# Reading the interface between a minibinder and a nucleotidyltransferase

The target is a DUF6036 family nucleotidyltransferase from Actinomyces wuliandei: MSSTPAGDEPHPGPPLTGERLLGLFGLVEEGLARRGEHAVLFVVGGAAIALAYDAARSTRDVDALFRPAPVVREVIEEVAAREGLEPDWVNDAAKGFLPGDDPEARTVLEARHLLVQVASPAYLLAMKIHSGRGRRDMDDAARLAVLTGSLSSCLCERVDQR

The starting design is an 82-residue minibinder: NNEEEDEEIKAFFKELYNKYKGLSFEEFYELVLESLDEEEEKFLKELPEKYKNDEEFKEKFKEIVFDRIRRVLKEVAKELSQ

A model of the two together, with the target as the first chain:
């Protein structure tokens, strides 16, 4: 019997900051390079907030679309084993809720074998309206972070122009 | 819940106002309203293609996101004028 059978997991590992995520994506890029493969990740939800819109935020996992899915899953699992993460620390459980392409997606990592983009603020807010009713606590925090960050930036610019 | 979210938005505006100590509240309030108008227009233009021709979704988006923020800002203005 293992030392931690725990039917209900006590505390997951420490939350992932945007800085930690970028480091982990570097390991994903290395795994892709060893395979001669290229991949694109399109990140939404809390991970997108932590990566691009609020450095003070963290997330437990990464909700993303990724292609090609089989090789990305292999590399995600490989990195997870190496780094002590859940095998699906990057997962595509949200794919059915995505409203299509995001022409305003922001690139947060552009390496030889891996492109990582995060959803734009409008895309994230639209997702919350379309499908976010069932995850109110996380969706509310993400919505506030996106709006308050965008508004603070806009206001700062207007004050500077006076 | 909605009350807790509204209180977080109020706290945000009060903290934001404190950052701009050189502005009267009236100047701050007007600049925030102008910023909200600009952000609303920007967000509507940047909506995913699925929604760009969906006027019902656009009205819901404006109502849930921006009109709510305007309402909360007006409540802050009333609190600070007392």
């Amino acid at each position: 019997m293992s030392s931690t059978p725990a039917g209900d997991e006590p505390h997951p590992g420490p939350p992932l900051t945007g800085e930690r995520l970028l480091g982990l994506f570097g390991l994903v890029e290395e795994g892709l390079a060893r395979r001669g493969e290229h991949a694109v990740l399109f990140v939404v939800g809390g991970a997108a907030i932590a990566l691009a819109y609020d450095a003070a935020r963290s997330t437990r996992d990464v909700d993303a679309l990724f292609r090609p899915a089989p090789v990305v899953r292999e590399v995600i699992e490989e990195v997870a084993a190496r780094e002590g993460l859940e095998p699906d620390w990057v997962n595509d459980a949200a794919k059915g809720f995505l409203p299509g392409d995001d022409p305003e997606a922001r690139t947060v990592l552009e390496a030889r074998h891996l492109l990582v983009q995060v959803a734009s603020p409008a895309y994230l807010l639209a997702m919350k309206i379309h499908s976010g009713r069932g995850r109110r606590d996380m969706d509310d925090a993400a919505r506030l972070a996106v709006l308050t960050g965008s508004l603070s930036s806009c206001l700062c610019e207007r004050v500077d122009q006076r | 819940n909605n009350e807790e979210e509204d209180e977080e938005i109020k706290a945000f505006f009060k903290e934001l106002y404190n950052k701009y100590k050189g502005l009267s509240f009236e100047e701050f309030y007007e600049l925030v309203l102008e910023s909200l108008d600009e952000e609303e227009e920007k967000f509507l233009k940047e909506l995913p293609e699925k929604y760009k021709n969906d006027e019902e979704f656009k009205e819901k988006f404006k109502e849930i996101v921006f009109d709510r923020i305007r309402r909360v800002l007006k409540e802050v203005a009333k609190e600070l004028s007392q």

The site is mostly helical. One hydrophobic patch on the target includes Leu125, Ala126 and Ile129, bordered by Pro99 and His130. Another runs through Leu144, Leu147, Leu151 and Leu155. Charged residues such as Glu104, Arg143 and Arg158 lie around them, and the binder meets this surface with three helices and their connecting loops. Throughout, residues numbered 99 or higher are the target's, and lower numbers are the binder's.

All structures here are computed, and every verdict on binding is a prediction from a modelled interface, with nothing measured. Each candidate is compared with the reference, meaning the best design up to that point.

## Helix 1 and its surroundings

What happens with leucine in place of Phe12 and glutamate in place of Lys50?

Prediction: Predicted affinity falls. In the starting design, Phe12 on helix 1 rests against the target's Thr148 and Leu151, while Lys50, in the loop after helix 2, meets Pro99. The candidate cannot be placed reliably on the target, so its contacts are unknown. The lost ring, the reversed charge or both could be responsible.

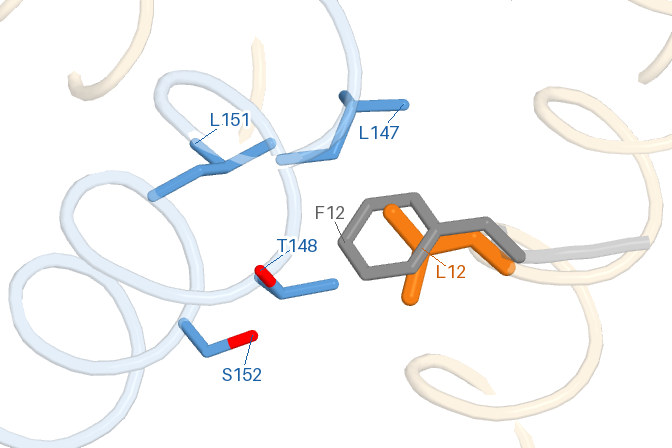
Leucine in place of Phe12 near Thr148 and Leu151, with the old side chain gray, the new one orange and target residues blue. Here and below, any dashes link polar atoms that lie close in one sampled model; the discussion ignores those that don't recur across predictions.

What about serine in place of Glu46, at the end of helix 2?

Prediction: Predicted affinity rises. Glu46 sits against the target's Glu104, bringing negative charges together. Serine removes that pairing and forms a hydrogen bond to Glu104, a plausible source of the gain. Contacts also shift along helix 1, where Asn2 and Glu5 reach Asp139 and Phe12 trades Thr148 for Val146, so the effect may not be purely local. This candidate becomes the reference.

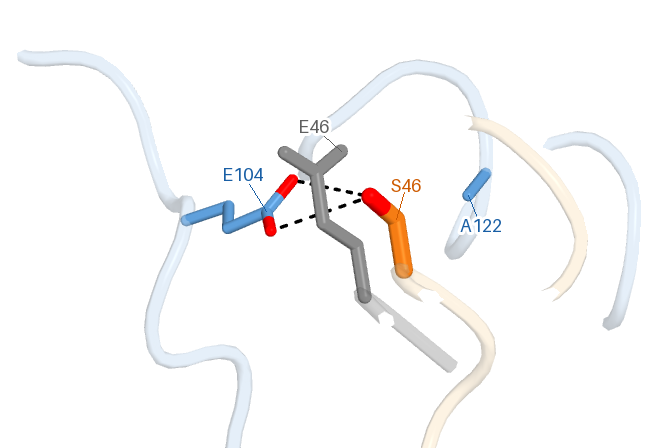
Serine in place of Glu46, beside the target's Glu104 and Ala122.

How does tryptophan in place of Ile69, on helix 3, fare?

Prediction: There is a large fall in predicted affinity. Ile69 touches Val146 in the reference, whereas tryptophan spreads across Leu147, Thr148 and Leu151. Meanwhile, Glu5 loses its hydrogen bond to the backbone of Asp140, and Asn2 loses packing against Asp139. The bulky ring may win its contacts at the expense of helix 1.

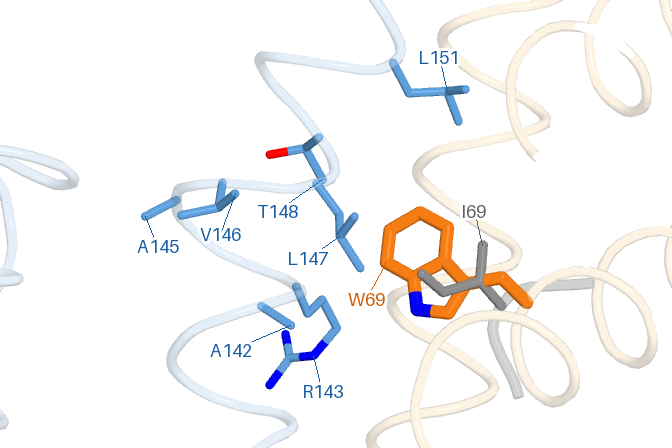
Tryptophan in place of Ile69, with the target's Val146, Leu147, Thr148 and Leu151.

What does proline in place of Phe12 do?

Prediction: Predicted affinity falls sharply. Phe12 lies against Val146 and Leu151 in the reference, and with proline the model finds no dependable binding arrangement. Proline both removes the aromatic ring and lacks the backbone hydrogen that a helix needs for bonding, so it probably disturbs packing and helix shape together.

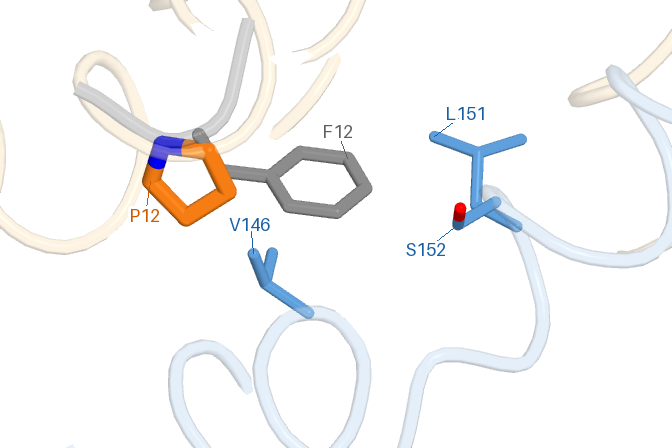
Proline in place of Phe12, near the target's Val146, Leu151 and Ser152.

What if leucine in place of Phe12 comes with tryptophan in place of Tyr51?

Prediction: The pair brings a steep fall in predicted affinity. Leu12 contacts Leu147 and Thr148 instead of Val146 and Leu151. In the loop, Trp51 keeps tyrosine's neighbors, Pro99, Ala126 and His130, but loses the hydrogen bond to His130. Either change could be costly, and their effects cannot be separated here.

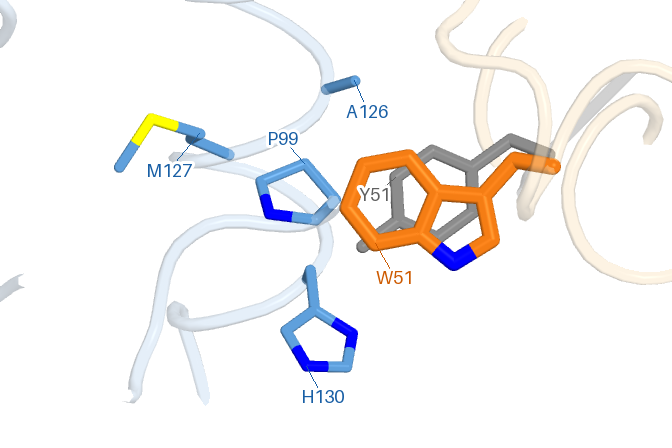
Tryptophan in place of Tyr51, among the target's Pro99, Ala126 and His130.

And threonine in place of Asn2, with tryptophan in place of Phe12?

Prediction: Predicted affinity falls a long way. Asn2 hydrogen-bonds to Asp139, while threonine finds no lasting partner. Trp12 keeps Leu151, touches Thr148 and forms a hydrogen bond to Ser152, yet helix 1 loses other links, including the salt bridge from Glu8 to Arg143. The larger ring may reseat the helix, although losing Asn2 could also contribute.

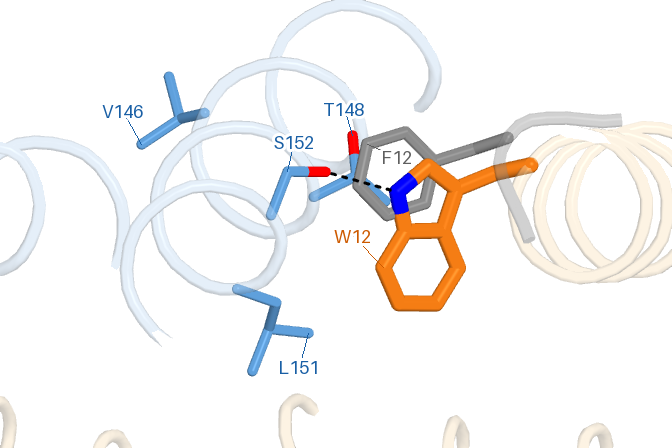
Tryptophan in place of Phe12, with the target's Thr148, Leu151 and Ser152.

## Helices 2 and 3 and the loop between them

What follows from glutamate in place of Leu33 and leucine in place of Glu39, both on helix 2?

Prediction: This pairing makes predicted affinity rise. Position 33 has no persistent contact with the target before or after. Glu39 hydrogen-bonds to Ser150, and leucine gives up that bonding to nestle against Ser150 and Leu151. A nonpolar side chain may suit the edge of this leucine-rich patch, since a carboxylate is costly to shield from water. Helix 1 also regains its contacts with Arg143 and Leu144. Neither mutation is tested alone, and both join Ser46 in the new reference.

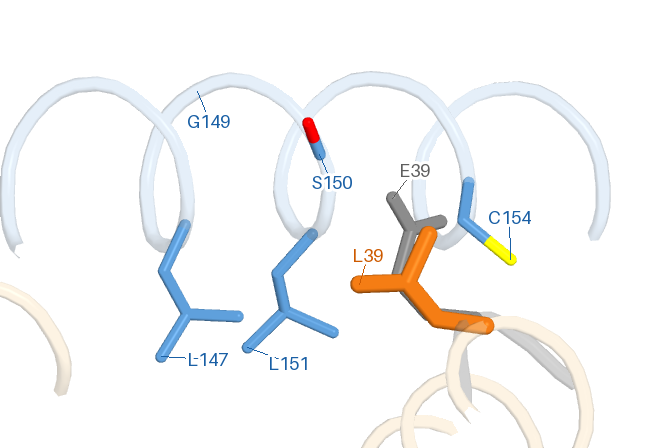
Leucine in place of Glu39, near the target's Ser150, Leu151 and Cys154.

How does the design respond to lysine in place of Phe61?

Prediction: Its predicted affinity falls heavily. From helix 3, Phe61 covers Leu125, Ala126 and Ile129, but lysine retains only Ile129. Phe43 also leaves Pro121 and Ala122. Swapping a broad ring for a charged chain probably leaves this hydrophobic patch poorly filled, and a new salt bridge between Lys42 and Glu104 does not make up the difference.

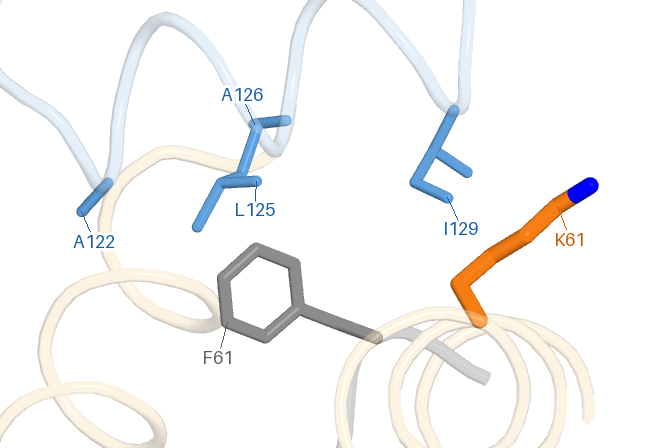
Lysine in place of Phe61, facing the target's Leu125, Ala126 and Ile129.

What about glutamate in place of Ser46, together with methionine in place of Ile64?

Prediction: Predicted affinity rises. Glu46 restores the like-charge pairing with Glu104, and Met64 on helix 3 touches Ile129 just as isoleucine does, so the contacts do not explain the gain. Flexible methionine might fit Ile129 more closely, or position 46 might behave differently now that helix 2 has changed. Both mutations are carried into the new reference.

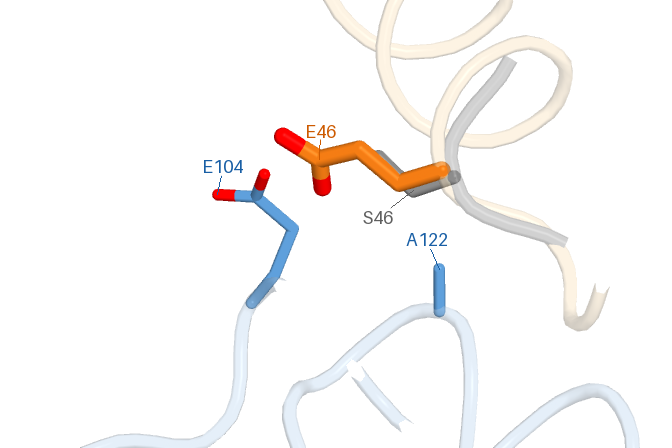
Glutamate in place of Ser46, beside the target's Glu104 and Ala122.

What happens with glycine in place of Ser35 and threonine in place of Met64?

Prediction: The result is a fall in predicted affinity. Ser35 on helix 2 sits against Cys154 and Leu155, which glycine only grazes, and Tyr20 loses Leu155 as well. Thr64 still reaches Ile129. Both new residues are smaller and less inclined to form helices than those they replace, so looser packing and less stable helices are both plausible causes.

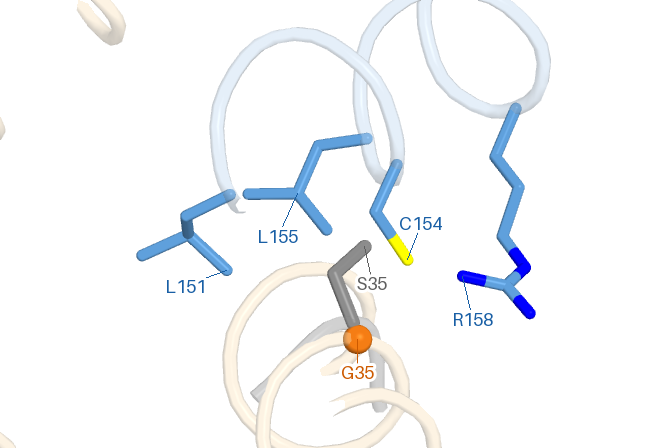
Glycine in place of Ser35, near the target's Cys154, Leu155 and Arg158.

What does leucine in place of Phe57 change?

Prediction: Predicted affinity falls. Phe57 on helix 3 lies over Ala126 and Ile129, whereas leucine contacts His130 instead. Further along the helix, Met64 loses Ile129 and Val65 loses Leu125. This single mutation suggests that being hydrophobic is not enough here, and that the ring's size and shape help seat helix 3.

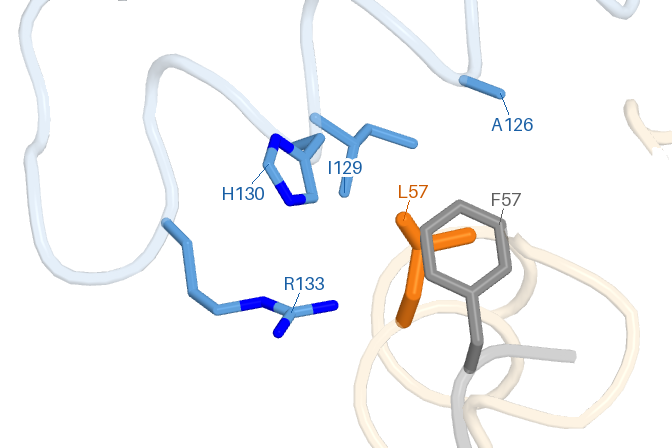
Leucine in place of Phe57, with the target's Ala126, Ile129 and His130.

How about glycine in place of Leu47 and phenylalanine in place of Tyr51?

Prediction: With these loop mutations, predicted affinity falls. Position 47 only brushes the target in either form. Phe51 lacks tyrosine's hydroxyl and keeps just Ala126, losing Pro99 and His130 along with the hydrogen bond. The hydroxyl may hold the ring in position, though glycine could also loosen the loop.

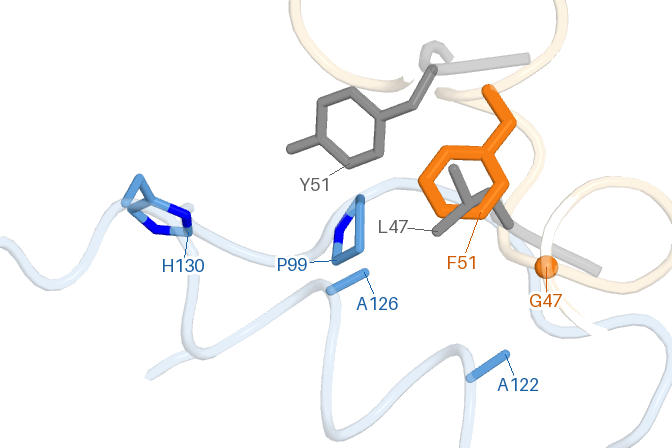
Phenylalanine in place of Tyr51 and glycine in place of Leu47, near the target's Pro99, Ala122, Ala126 and His130.

## The charged rim and the hydrophobic patches

What comes of leucine in place of Glu38 and isoleucine in place of Leu39?

Prediction: Predicted affinity falls. On helix 2, Glu38 touches Cys154 and forms a salt bridge with Arg158. Leucine can lean against that arginine but cannot pair with its charge. Ile39 keeps Ser150 and Leu151 and adds Cys154. The missing salt bridge is a likely cost, although isoleucine's branching near the backbone may matter too.

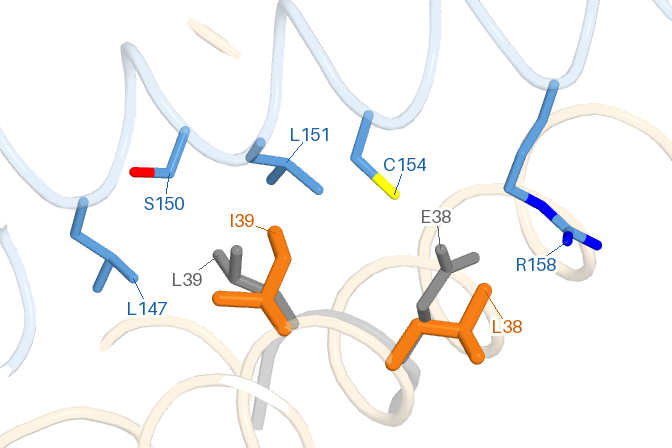
Isoleucine in place of Leu39 and leucine in place of Glu38, with the target's Ser150, Leu151, Cys154 and Arg158.

What is the effect of aspartate in place of Glu46?

Prediction: Predicted affinity holds about level. The shorter side chain still touches Glu104 and still puts a negative charge beside it, so its length seems to matter little. The reference keeps Glu46.

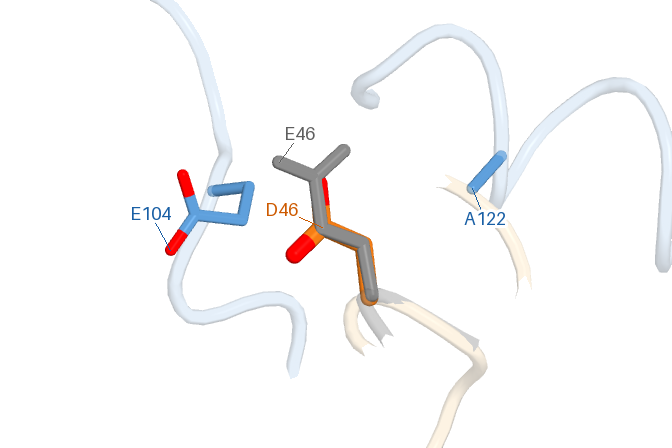
Aspartate in place of Glu46, beside the target's Glu104 and Ala122.

How do valine in place of Phe12 and glutamate in place of Phe61 fare together?

Prediction: They produce a large fall in predicted affinity. In the reference, Phe12 meets Thr148 and Leu151, and Phe61 spans Leu125, Ala126 and Ile129. The candidate's placement is too uncertain to assign new contacts. It presumably suffers from losing a ring at each hydrophobic patch while bringing a charge to one of them.

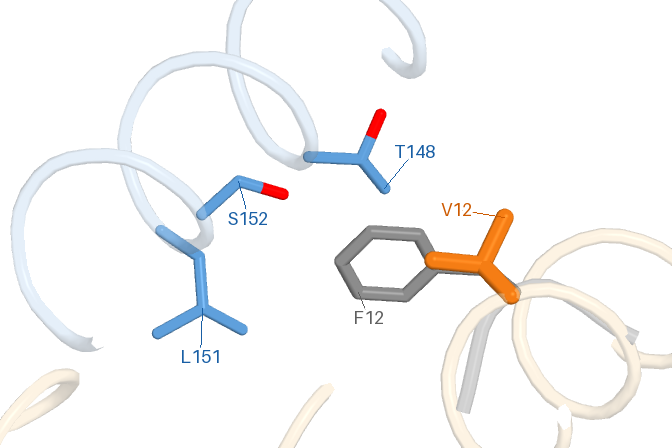
Valine in place of Phe12, overlaid on the reference's pose near the target's Thr148, Leu151 and Ser152.

What about tyrosine in place of both Leu16 and Ile69?

Prediction: Predicted affinity falls. On helix 1, Tyr16 exchanges leucine's contact with Leu155 for a hydrogen bond to Ser152. Tyr69 keeps Leu147, adds Leu151 and hydrogen-bonds to Thr148. However, Phe13 loses Leu151 and Glu38 loses Cys154. As with tryptophan at position 69, the added bulk may displace useful packing nearby, though either tyrosine could be the cause.

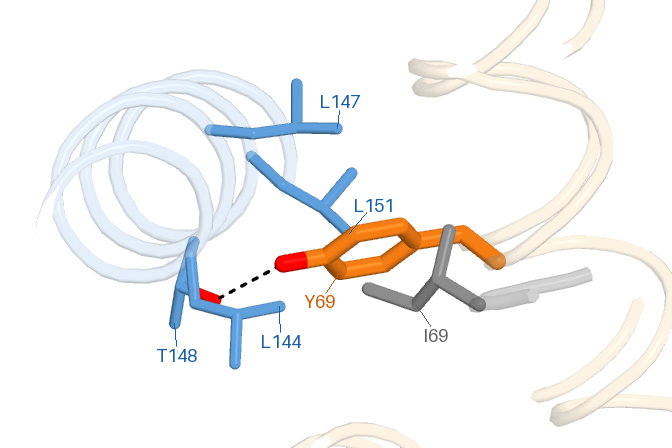
Tyrosine in place of Ile69, among the target's Leu144, Leu147, Thr148 and Leu151.

What happens with leucine in place of Tyr51 and methionine in place of Phe61?

Prediction: A fall in predicted affinity follows. Leu51 retains only Pro99, with no hydrogen bond to His130, and Met61 retains only Ile129. Neither reaches Ala126 any longer. On helix 3, Val65 also loses Leu125 and Phe66 loses Leu147. Both replacements are hydrophobic, but they appear to cover less of the surface than the rings do.

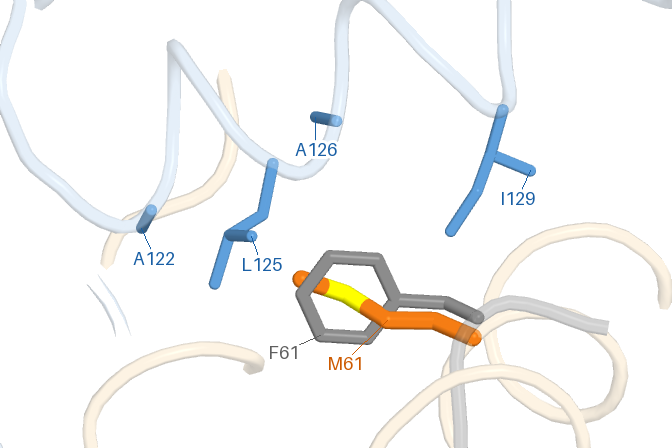
Methionine in place of Phe61, facing the target's Leu125, Ala126 and Ile129.

What if leucine in place of Glu38 is paired with glutamate in place of Arg68?

Prediction: Predicted affinity falls. Arg68 on helix 3 sits near the target's similarly charged Arg143, and glutamate replaces that pairing with a salt bridge to Arg135. Leu38, however, again gives up the salt bridge to Arg158 and the contact with Cys154. Both candidates carrying Leu38 fare worse, which points toward a role for Glu38 without isolating it.

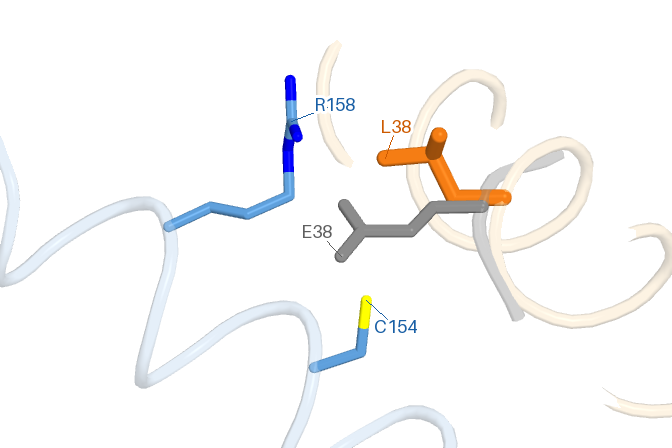
Leucine in place of Glu38, beside the target's Cys154 and Arg158.

## The whole interface

The best design overall is: NNEEEDEEIKAFFKELYNKYKGLSFEEFYELVEESLDELEEKFLKELPEKYKNDEEFKEKFKEMVFDRIRRVLKEVAKELSQ

It carries glutamate in place of Leu33, leucine in place of Glu39 and methionine in place of Ile64, with position 46 back at its original glutamate. Its predicted affinity is far above that of the starting design, and its interface is modelled with confidence.

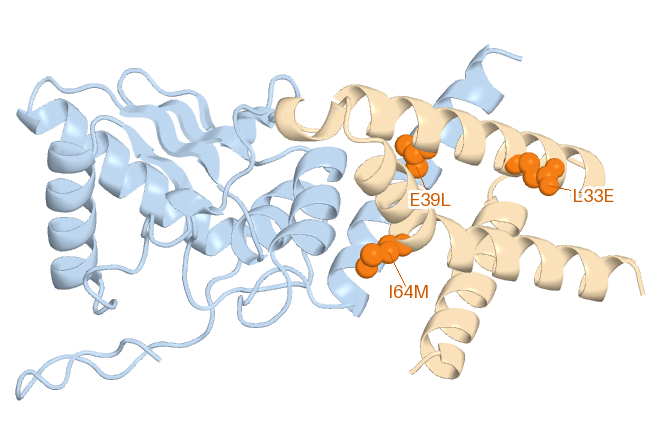
The whole complex, with the target pale blue, the binder pale orange and the side chains that differ from the start as orange spheres.

The predictions favor a binder that covers both of the target's hydrophobic patches with well-fitted side chains. Around Ala126 and Ile129, that means phenylalanine at binder positions 57 and 61, each supported by a single mutation. Along Leu147 and Leu151, it means phenylalanine at 12 and a compact residue such as isoleucine at 69.

Paired mutations give more tentative support to leucine at 39 against Leu151, methionine at 64 against Ile129, tyrosine at 51 for its hydrogen bond to His130, and glutamate at 38 opposite Arg158. Position 46 appears more permissive, with serine and glutamate each featuring in an improved design and aspartate roughly matching glutamate.

The predictions disfavor charge at position 61, proline at 12, bulky rings at 69 and smaller replacements for the interface aromatics. Glycine at 35 or 47 is also suspect. On this target, they favor preserving the existing hydrophobic packing over adding a hydrogen bond or salt bridge at its expense.